An aspartate sits partway along a helix of this target, with hydrophobic side chains one turn before it and more acidic ones after. The target is a response regulator from Hyphomicrobiales, of the family that pairs a CheY-like receiver domain with a winged-helix DNA-binding domain, and the sequence may cover only one domain.

Target: MNTMPLNGLHVLVLEDEFLIAMDVEDLCREQGAASVSIVRNFNDLRAFADVRIDAAVLDVMLSGTPTFDFAKELREQNVPFVFATGHADDAQMFSEFSGVEVVGKPFAGPDLIRALEAAIASSRDIRLHSSP

The binder is a nanobody, numbered sequentially along its chain.

Starting design: QVQLVESGGGLVQAGDSLTLSCAASGRIDSNYIAGWFRQHPGKEREFVASINLGSGSIYYADSVKGRFTISRDDVKNMVYLQMNSLKPEDTAVYYCAARRRRSSTGDDQPYIYWGQGTQVTVSS

This is the structural model for those sequences.
């Protein structure tokens, strides 16, 4: 018996198109997420400073601002994340993010969920092999 | 197939209230997300409000929070946008939209159904 991949998790979605963000919310809740927080710009992200973030879905651009610096912060904190973007085929764009899941828009629901599962599994493996 | 028809638009004064209605010819049920968008002259269509008909989650654009309320009537297959404290900058063509929720087992992107729009004009 498999536990839902997002069971009990608090998911952050950085996406400025609300209908796409709602799709991601539905997919995450369908897989057990306890909460989904949708952020359209980095000013709103400051309002979520005290929100628990267990996993994230990031577009590469959030209202004209790249999300790569935030992605680096998530990586430093061992928070799993995926990119969901229309730029998925641009290998140079993701050169600093080797091994990070990138899902192309338009995406199918199973593809997004599989990418999140992979990101979460990779984060757990890092924690298991890390000192202490 | 779903067809969406907006109604309730018109000319009003700043500070007035207006309720837009969206009638669906096909069934929109708990598997849908419904919403309202608007288009100002010469600009791209922008998000106004959405309601997830399954979970009940509601979102508003910052420019309308506290003034607009989205709601639904499942029996009548209707979605509403109550617009209070209208401003001249709310002048736009308002579009109802609906789409099926994406599923973790689905293999295609859901089609977005759009209405033809209803004009709202707010004079100062």
């Amino acid at each position: 018996m498999n536990t839902m991949p997002l069971n009990g998790l608090h998911v952050l979605v950085l996406e400025d198109e609300f209908l796409i963000a709602m799709d991601v919310e539905d997919l995450c809740r369908e897989q057990g997420a306890a909460s989904v927080s949708i952020v359209r710009n980095f000013n709103d992200l400051r309002a979520f400073a005290d929100v628990r973030i267990d996993a994230a879905v990031l577009d590469v651009m959030l209202s004209g601002t790249p999300t790569f610096d935030f992605a680096k912060e998530l990586r430093e904190q061992n928070v799993p994340f995926v990119f969901a973007t229309g730029h998925a085929d641009d290998a140079q764009m993701f050169s600093e993010f080797s091994g990070v899941e990138v899902v192309g828009k338009p995406f199918a629901g199973p593809d997004l969920i599989r990418a999140l599962e992979a990101a979460i599994a990779s984060s757990r493996d890092i924690r298991l092999h890390s000192s202490p | 197939q779903v067809q969406l028809v907006e109604s309730g638009g018109g000319l009003v004064q700043a500070g007035d209230s207006l309720t837009l209605s969206c009638a669906a010819s096909g069934r929109i049920d708990s598997n849908y997300i419904a919403g309202w968008f608007r288009q100002h002259p010469g600009k791209e269509r922008e998000f106004v409000a959405s309601i997830n008909l399954g979970s009940g989650s509601i979102y508003y654009a910052d420019s309308v929070k506290g003034r607009f309320t989205i709601s639904r009537d499942d029996v009548k297959n209707m979605v509403y946008l109550q617009m209070n404290s209208l401003k001249p900058e709310d002048t736009a063509v308002y579009y109802c939209a609906a789409r099926r929720r994406r599923s973790s087992t689905g293999d295609d992107q859901p089609y977005i159904y759009w209405g033809q729009g209803t004009q709202v004009t707010v004079s100062s």

Every structure and outcome here is a computational prediction, and none comes from an experiment. Each variant is built on and compared with the template, meaning the best design so far. The first template is the starting design, which has no reliably modelled position on the target.

## R99->F/D107->N

Against the template, the R99->F/D107->N variant is predicted to lose on affinity. These CDR3 substitutions swap a positive charge for an aromatic ring and an acid for an amide. Neither design settles into a trustworthy pose, so contacts cannot explain the result.

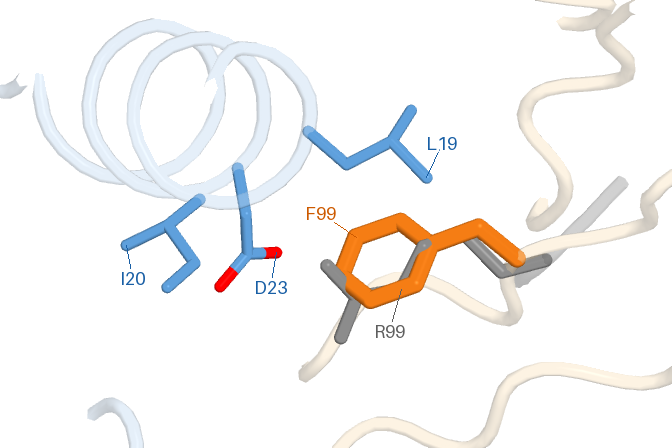
R99->F near target L19, I20 and D23, with the old side chain in gray, the new one in orange and target residues in blue. Each close-up shows one of several predicted models, with close polar atoms joined by dashes; the text follows the consensus of the predictions, so the two can differ.

## Q109->L

Q109->L, applied to this binder, yields a looser predicted binder. This CDR3 position goes from polar to hydrophobic, but the pose remains uncertain and offers no explanation. The starting design stays as the template.

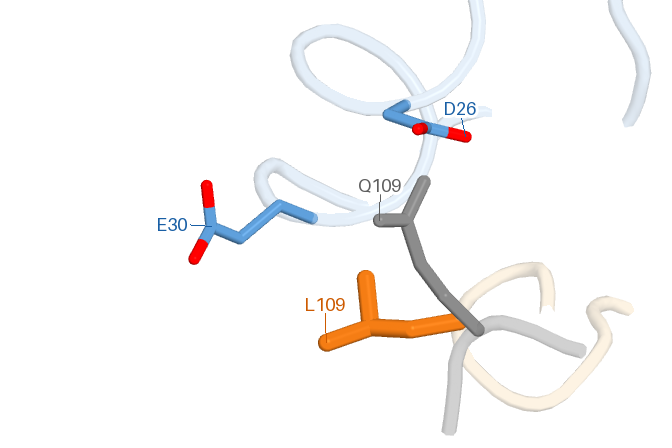
Q109->L near target D26 and E30, with the old binder laid onto the new pose.

## R99->L

If you make R99->L, predicted binding goes up sharply. A defined pose appears, with the new CDR3 leucine resting against L19, I20 and D23 on the target helix. A compact, uncharged side chain plausibly suits this largely hydrophobic patch better than arginine does. Hydrophobicity may not be the whole story, since phenylalanine gave no such pose, although it came with D107->N. This variant becomes the template.

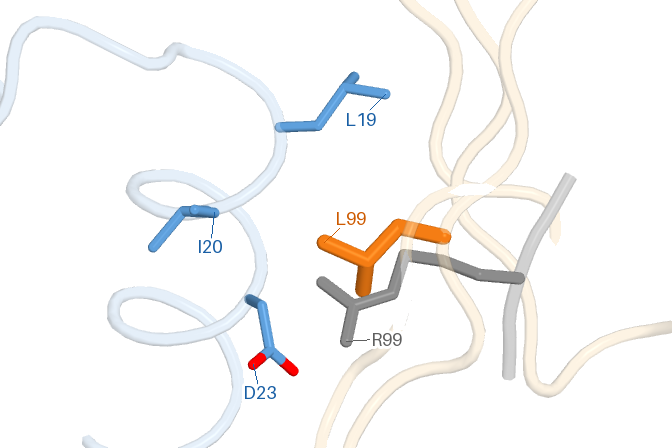
R99->L beside target L19, I20 and D23.

## R102->A/G106->S

Under R102->A/G106->S, predicted affinity moves downward. In the template, R102 of CDR3 forms a salt bridge with target D23, lies against target D23, L27, F107 and G109, and hydrogen-bonds to the backbone of target F107. Alanine keeps only the hydrogen bond between its backbone and D23. Binder position 106 just grazes the target as either glycine or serine. Losing the arginine is the likelier cause, though the pair does not isolate it.

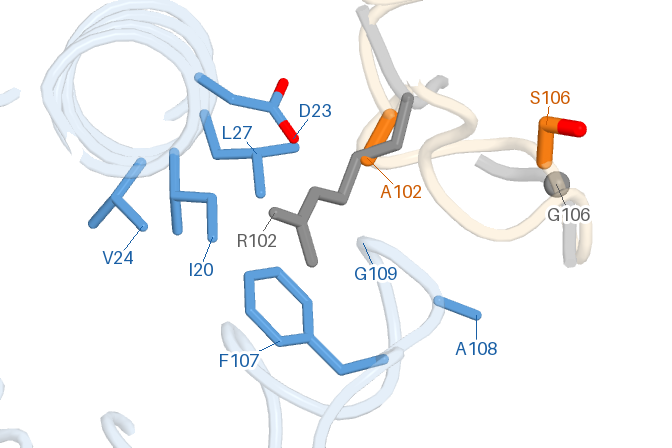
R102->A/G106->S among target residues including D23, L27, F107 and G109.

## Q109->L/I112->Y

The Q109->L/I112->Y variant beats the template on predicted affinity. Binder Q109 lies against target P106 and F107 and hydrogen-bonds to the F107 backbone. Leucine gives up that bond but extends its contact to target A108, a reasonable match for a nonpolar loop. Also in CDR3, position 112 trades isoleucine against target E17 and I20 for tyrosine against L19 and I20. Binder I33 and F47 gain contact with target L19 too.

Both substitutions are carried forward, and neither can take sole credit. Q109->L fared worse alone, but in a binder that lacked L99 and a defined pose.

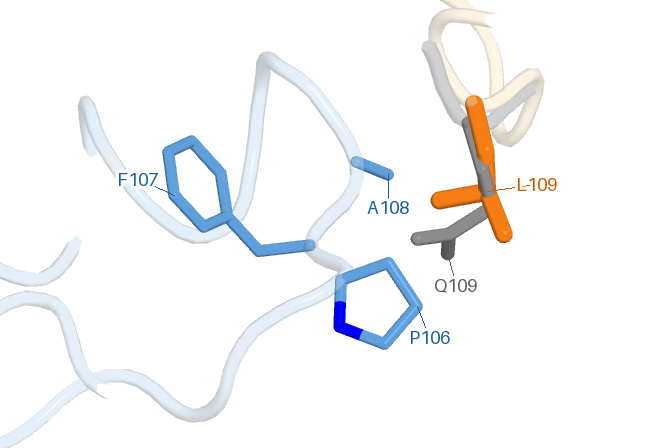
Q109->L beside target P106, F107 and A108.

## R102->K

R102->K yields a far looser predicted binder. Lysine keeps the charge but loses the salt bridge and other contacts with target D23. It lies against target F107 and A108 instead, with a backbone-to-backbone hydrogen bond to target G109. Binder F47 and S50 also lose contacts. The inference is that charge alone is insufficient: arginine's longer reach and broad guanidinium group let it engage the helix and the neighboring loop together.

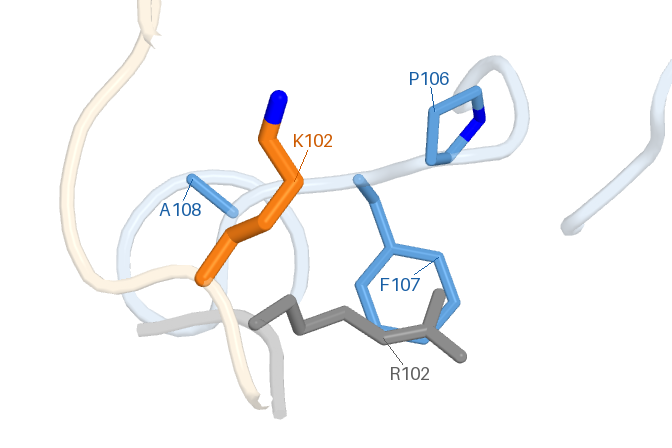
R102->K near target P106, F107 and A108, with the old binder laid onto the new pose.

## G54->R

If you make G54->R, predicted binding stays about where it is. The CDR2 glycine has no consistent partner, whereas arginine forms a salt bridge with target E30. Binder S50 gains contact with target L19, but binder Y59 loses its hydrogen bond to target E25. The gains and the loss may offset each other, and the template is unchanged.

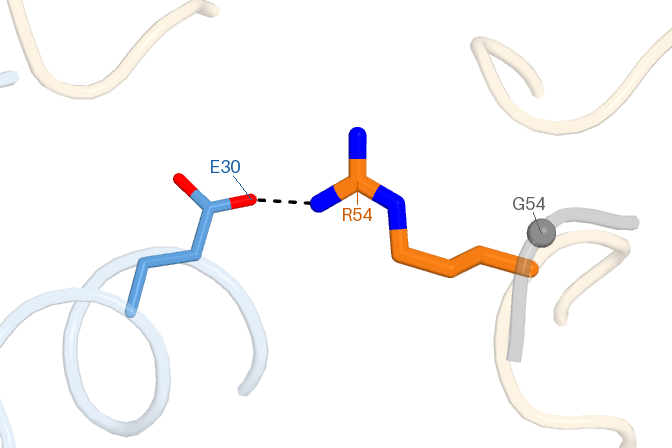
G54->R beside target E30.

## A34->Q/S103->H

Under A34->Q/S103->H, predicted affinity drops steeply. A34 in CDR1 only brushes target L19, and glutamine finds no lasting contact. In CDR3, serine skims target L27, G109 and P110, and histidine skims just the last two. Elsewhere, binder I33 and F47 lose target L19, and F47 also loses target R40. The larger side chains may disturb how the binder sits, but the local contacts do not show which is responsible.

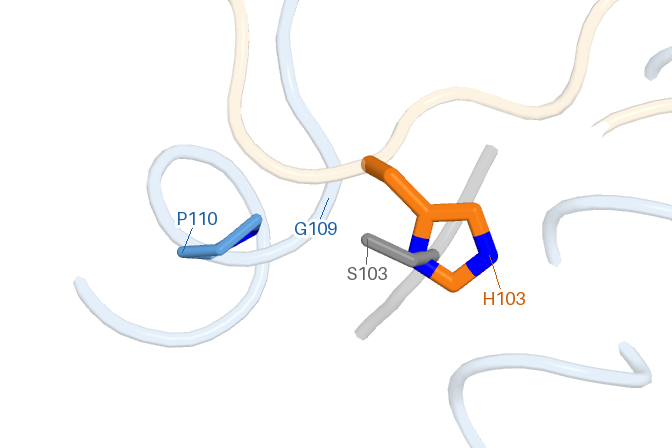
S103->H near target G109 and P110.

## I51->L

Against the template, the I51->L variant roughly ties on predicted affinity. Either side chain at this CDR2 position makes only glancing contact with target M22, so exchanging these similar hydrophobic residues has little to alter. The template keeps isoleucine.

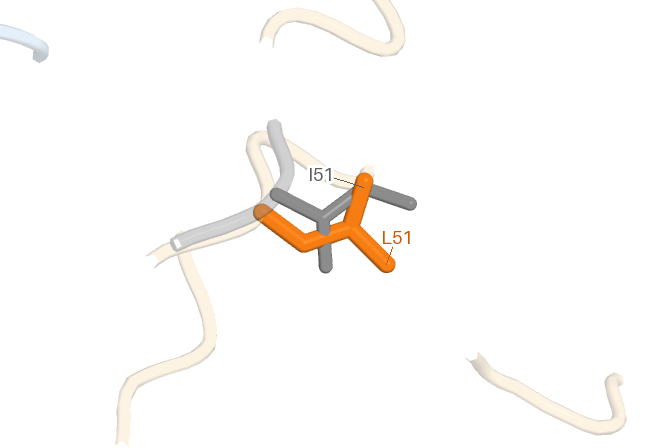
I51->L, with no target residue close enough to be drawn.

## T105->N/L109->S

T105->N/L109->S, applied to this binder, is expected to loosen binding greatly. Position 105 in CDR3 sits at the fringe of target P110 before and after. Binder L109 covers target P106, F107 and A108, while serine hardly reaches F107. The binder's own P110 gains contact with target D23, and binder F47 loses target R40. Uncovering the nonpolar loop is a plausible cause, though a contribution from T105->N cannot be excluded.

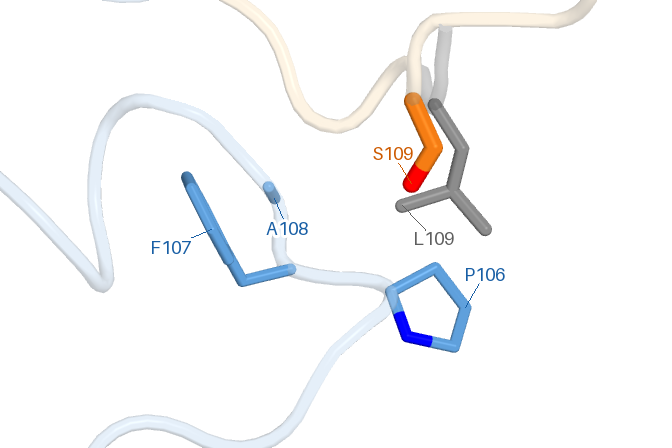
L109->S beside target P106, F107 and A108.

## S57->R

If you make S57->R, predicted binding goes up. The CDR2 serine is only just in contact with target M22. Arginine reaches target E25 to form a salt bridge and lies along target R29, despite their like charges. The bridge appears to outweigh that repulsion, as well as the contacts lost by binder I33 and F47 with target L19 and by binder L109 with target A108. R57 joins the template.

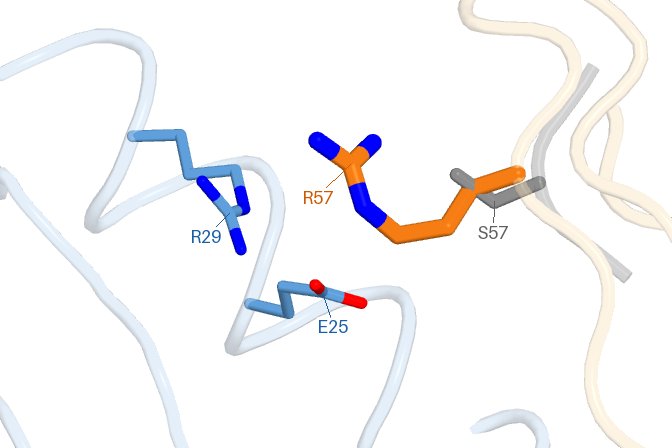
S57->R beside target E25 and R29.

## Y59->K/S104->V

Under Y59->K/S104->V, predicted affinity falls a long way. Y59 in CDR2 lies against target F18 and M22 and hydrogen-bonds to target E25. Lysine keeps M22 and forms a salt bridge with E25, but loses F18. In CDR3, valine exchanges the serine's hydrogen bond to target E30 for contact with target L27 and Q31.

Further salt bridges, from binder R57 to target D26 and binder R101 to target D23, do not rescue the variant. The lost aromatic contact, the lost hydrogen bond to E30, or both may be the cost.

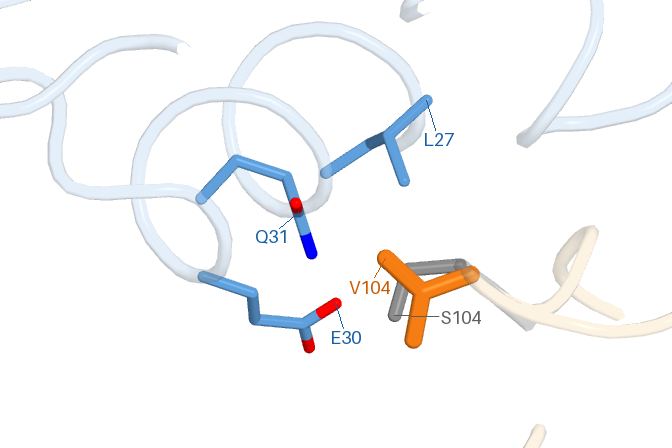
S104->V near target L27, E30 and Q31.

## I33->H

The I33->H variant loses to the template on predicted affinity. Histidine at this CDR1 position keeps the isoleucine's contacts with target M22 and D23 and adds a hydrogen bond to D23. Nearby, binder R101 stops lying against target D26, and binder R102 shifts from target G109 to A108. A polar ring may fit less well beside the methionine or unsettle these arginines, but the contacts give no clear answer.

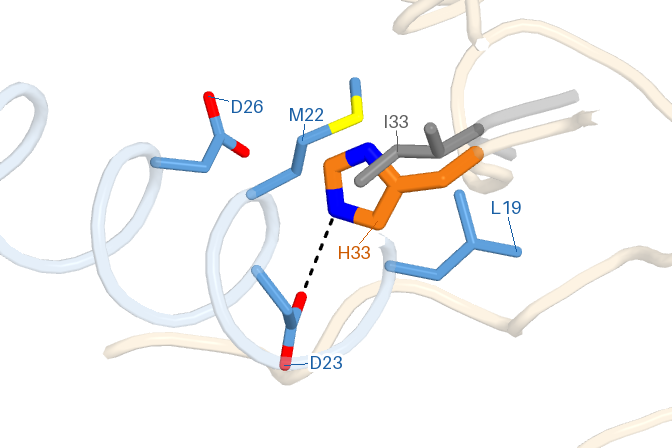
I33->H among target L19, M22, D23 and D26.

## R102->G/S104->D

R102->G/S104->D yields a much looser predicted binder. Glycine gives up the arginine's whole network around target D23 and only grazes target F107 and A108. Aspartate loses the serine's hydrogen bond to target E30 and finds no other partner, perhaps because the two acids repel. The pose shifts, and binder R57 moves its salt bridge from target E25 to D26. Either substitution could contribute.

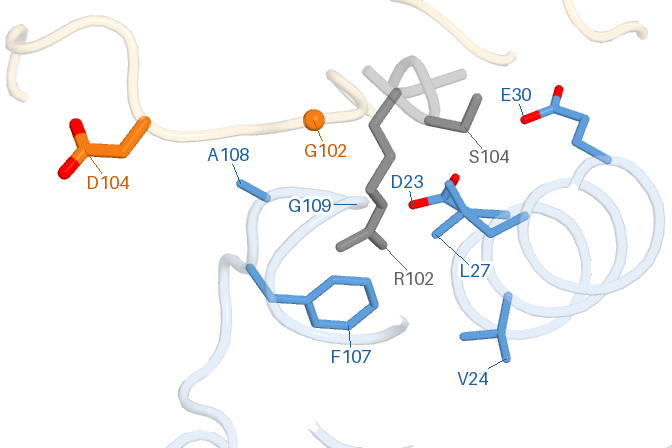
R102->G/S104->D among target residues including D23, L27, E30 and F107.

## L99->K/R102->N

If you make L99->K/R102->N, predicted binding goes down steeply. Lysine retains the leucine's contacts with target L19, I20 and D23 and adds a salt bridge to D23. Asparagine hydrogen-bonds to target D23 and the F107 backbone, but cannot replace the arginine's salt bridge. With so much preserved, the contacts hardly account for the size of the loss. Placing a charge on the hydrophobic patch may be costly, as may removing the arginine.

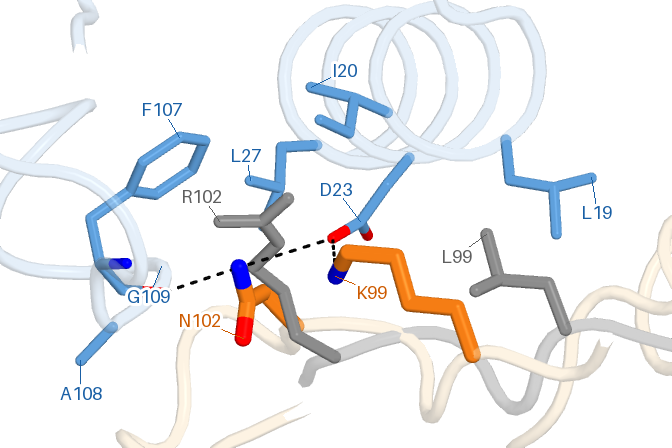
L99->K/R102->N among target residues including L19, I20, D23 and F107.

## Y112->F

Under Y112->F, predicted affinity hardly moves. In the current template, the tyrosine hydrogen-bonds to target E17 and lies against target L19 and I20. Phenylalanine loses the bond but contacts all three, suggesting that the hydroxyl is dispensable when the ring stays. The template keeps tyrosine.

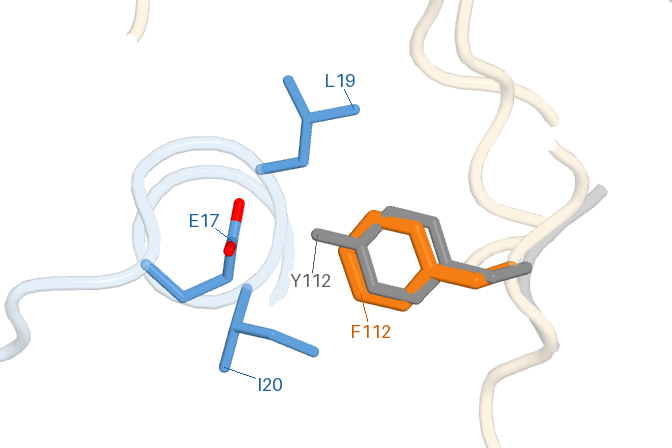
Y112->F beside target E17, L19 and I20.

## The best design

The best design carries S57->R/R99->L/Q109->L/I112->Y. It is predicted to bind far better than the start, with a confidently modelled interface.

Final design: QVQLVESGGGLVQAGDSLTLSCAASGRIDSNYIAGWFRQHPGKEREFVASINLGSGRIYYADSVKGRFTISRDDVKNMVYLQMNSLKPEDTAVYYCAALRRRSSTGDDLPYYYWGQGTQVTVSS

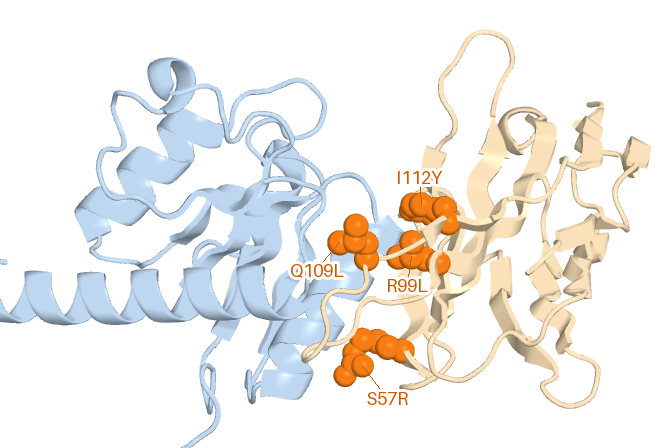
The whole final complex, with the target in pale blue, the binder in pale orange and the side chains that differ from the start as orange spheres.

## What this target wants

The predictions favor a binder that covers the hydrophobic stretch of the target helix, F18, L19, I20 and M22, while engaging the acids beside it. On the binder, that means leucine at 99, tyrosine or phenylalanine at 112, and isoleucine rather than histidine at 33, supported by framework F37 and F47. With L99 in place, they also favor leucine at 109 against target P106 and F107, although that evidence comes from paired substitutions.

Around target D23, they favor arginine at binder position 102. Every variant replacing it fares worse, including lysine alone. Along the rest of the acidic face, the preferred arrangement has binder R57 and Y59 on target E25, binder N52 on target D26, binder R101 on target D26 and E30, and binder S104 on target E30. Of these, only R57 is tested in isolation.

The predictions argue against adding polar bonds for their own sake: a new salt bridge from binder position 54 brings no clear gain, and new bonds from 33, 59 and 99 all occur in poorer variants. With less certainty, they also discourage a charge at binder position 99, a small polar residue at 109, valine or aspartate at 104, and enlarging 34 and 103 together.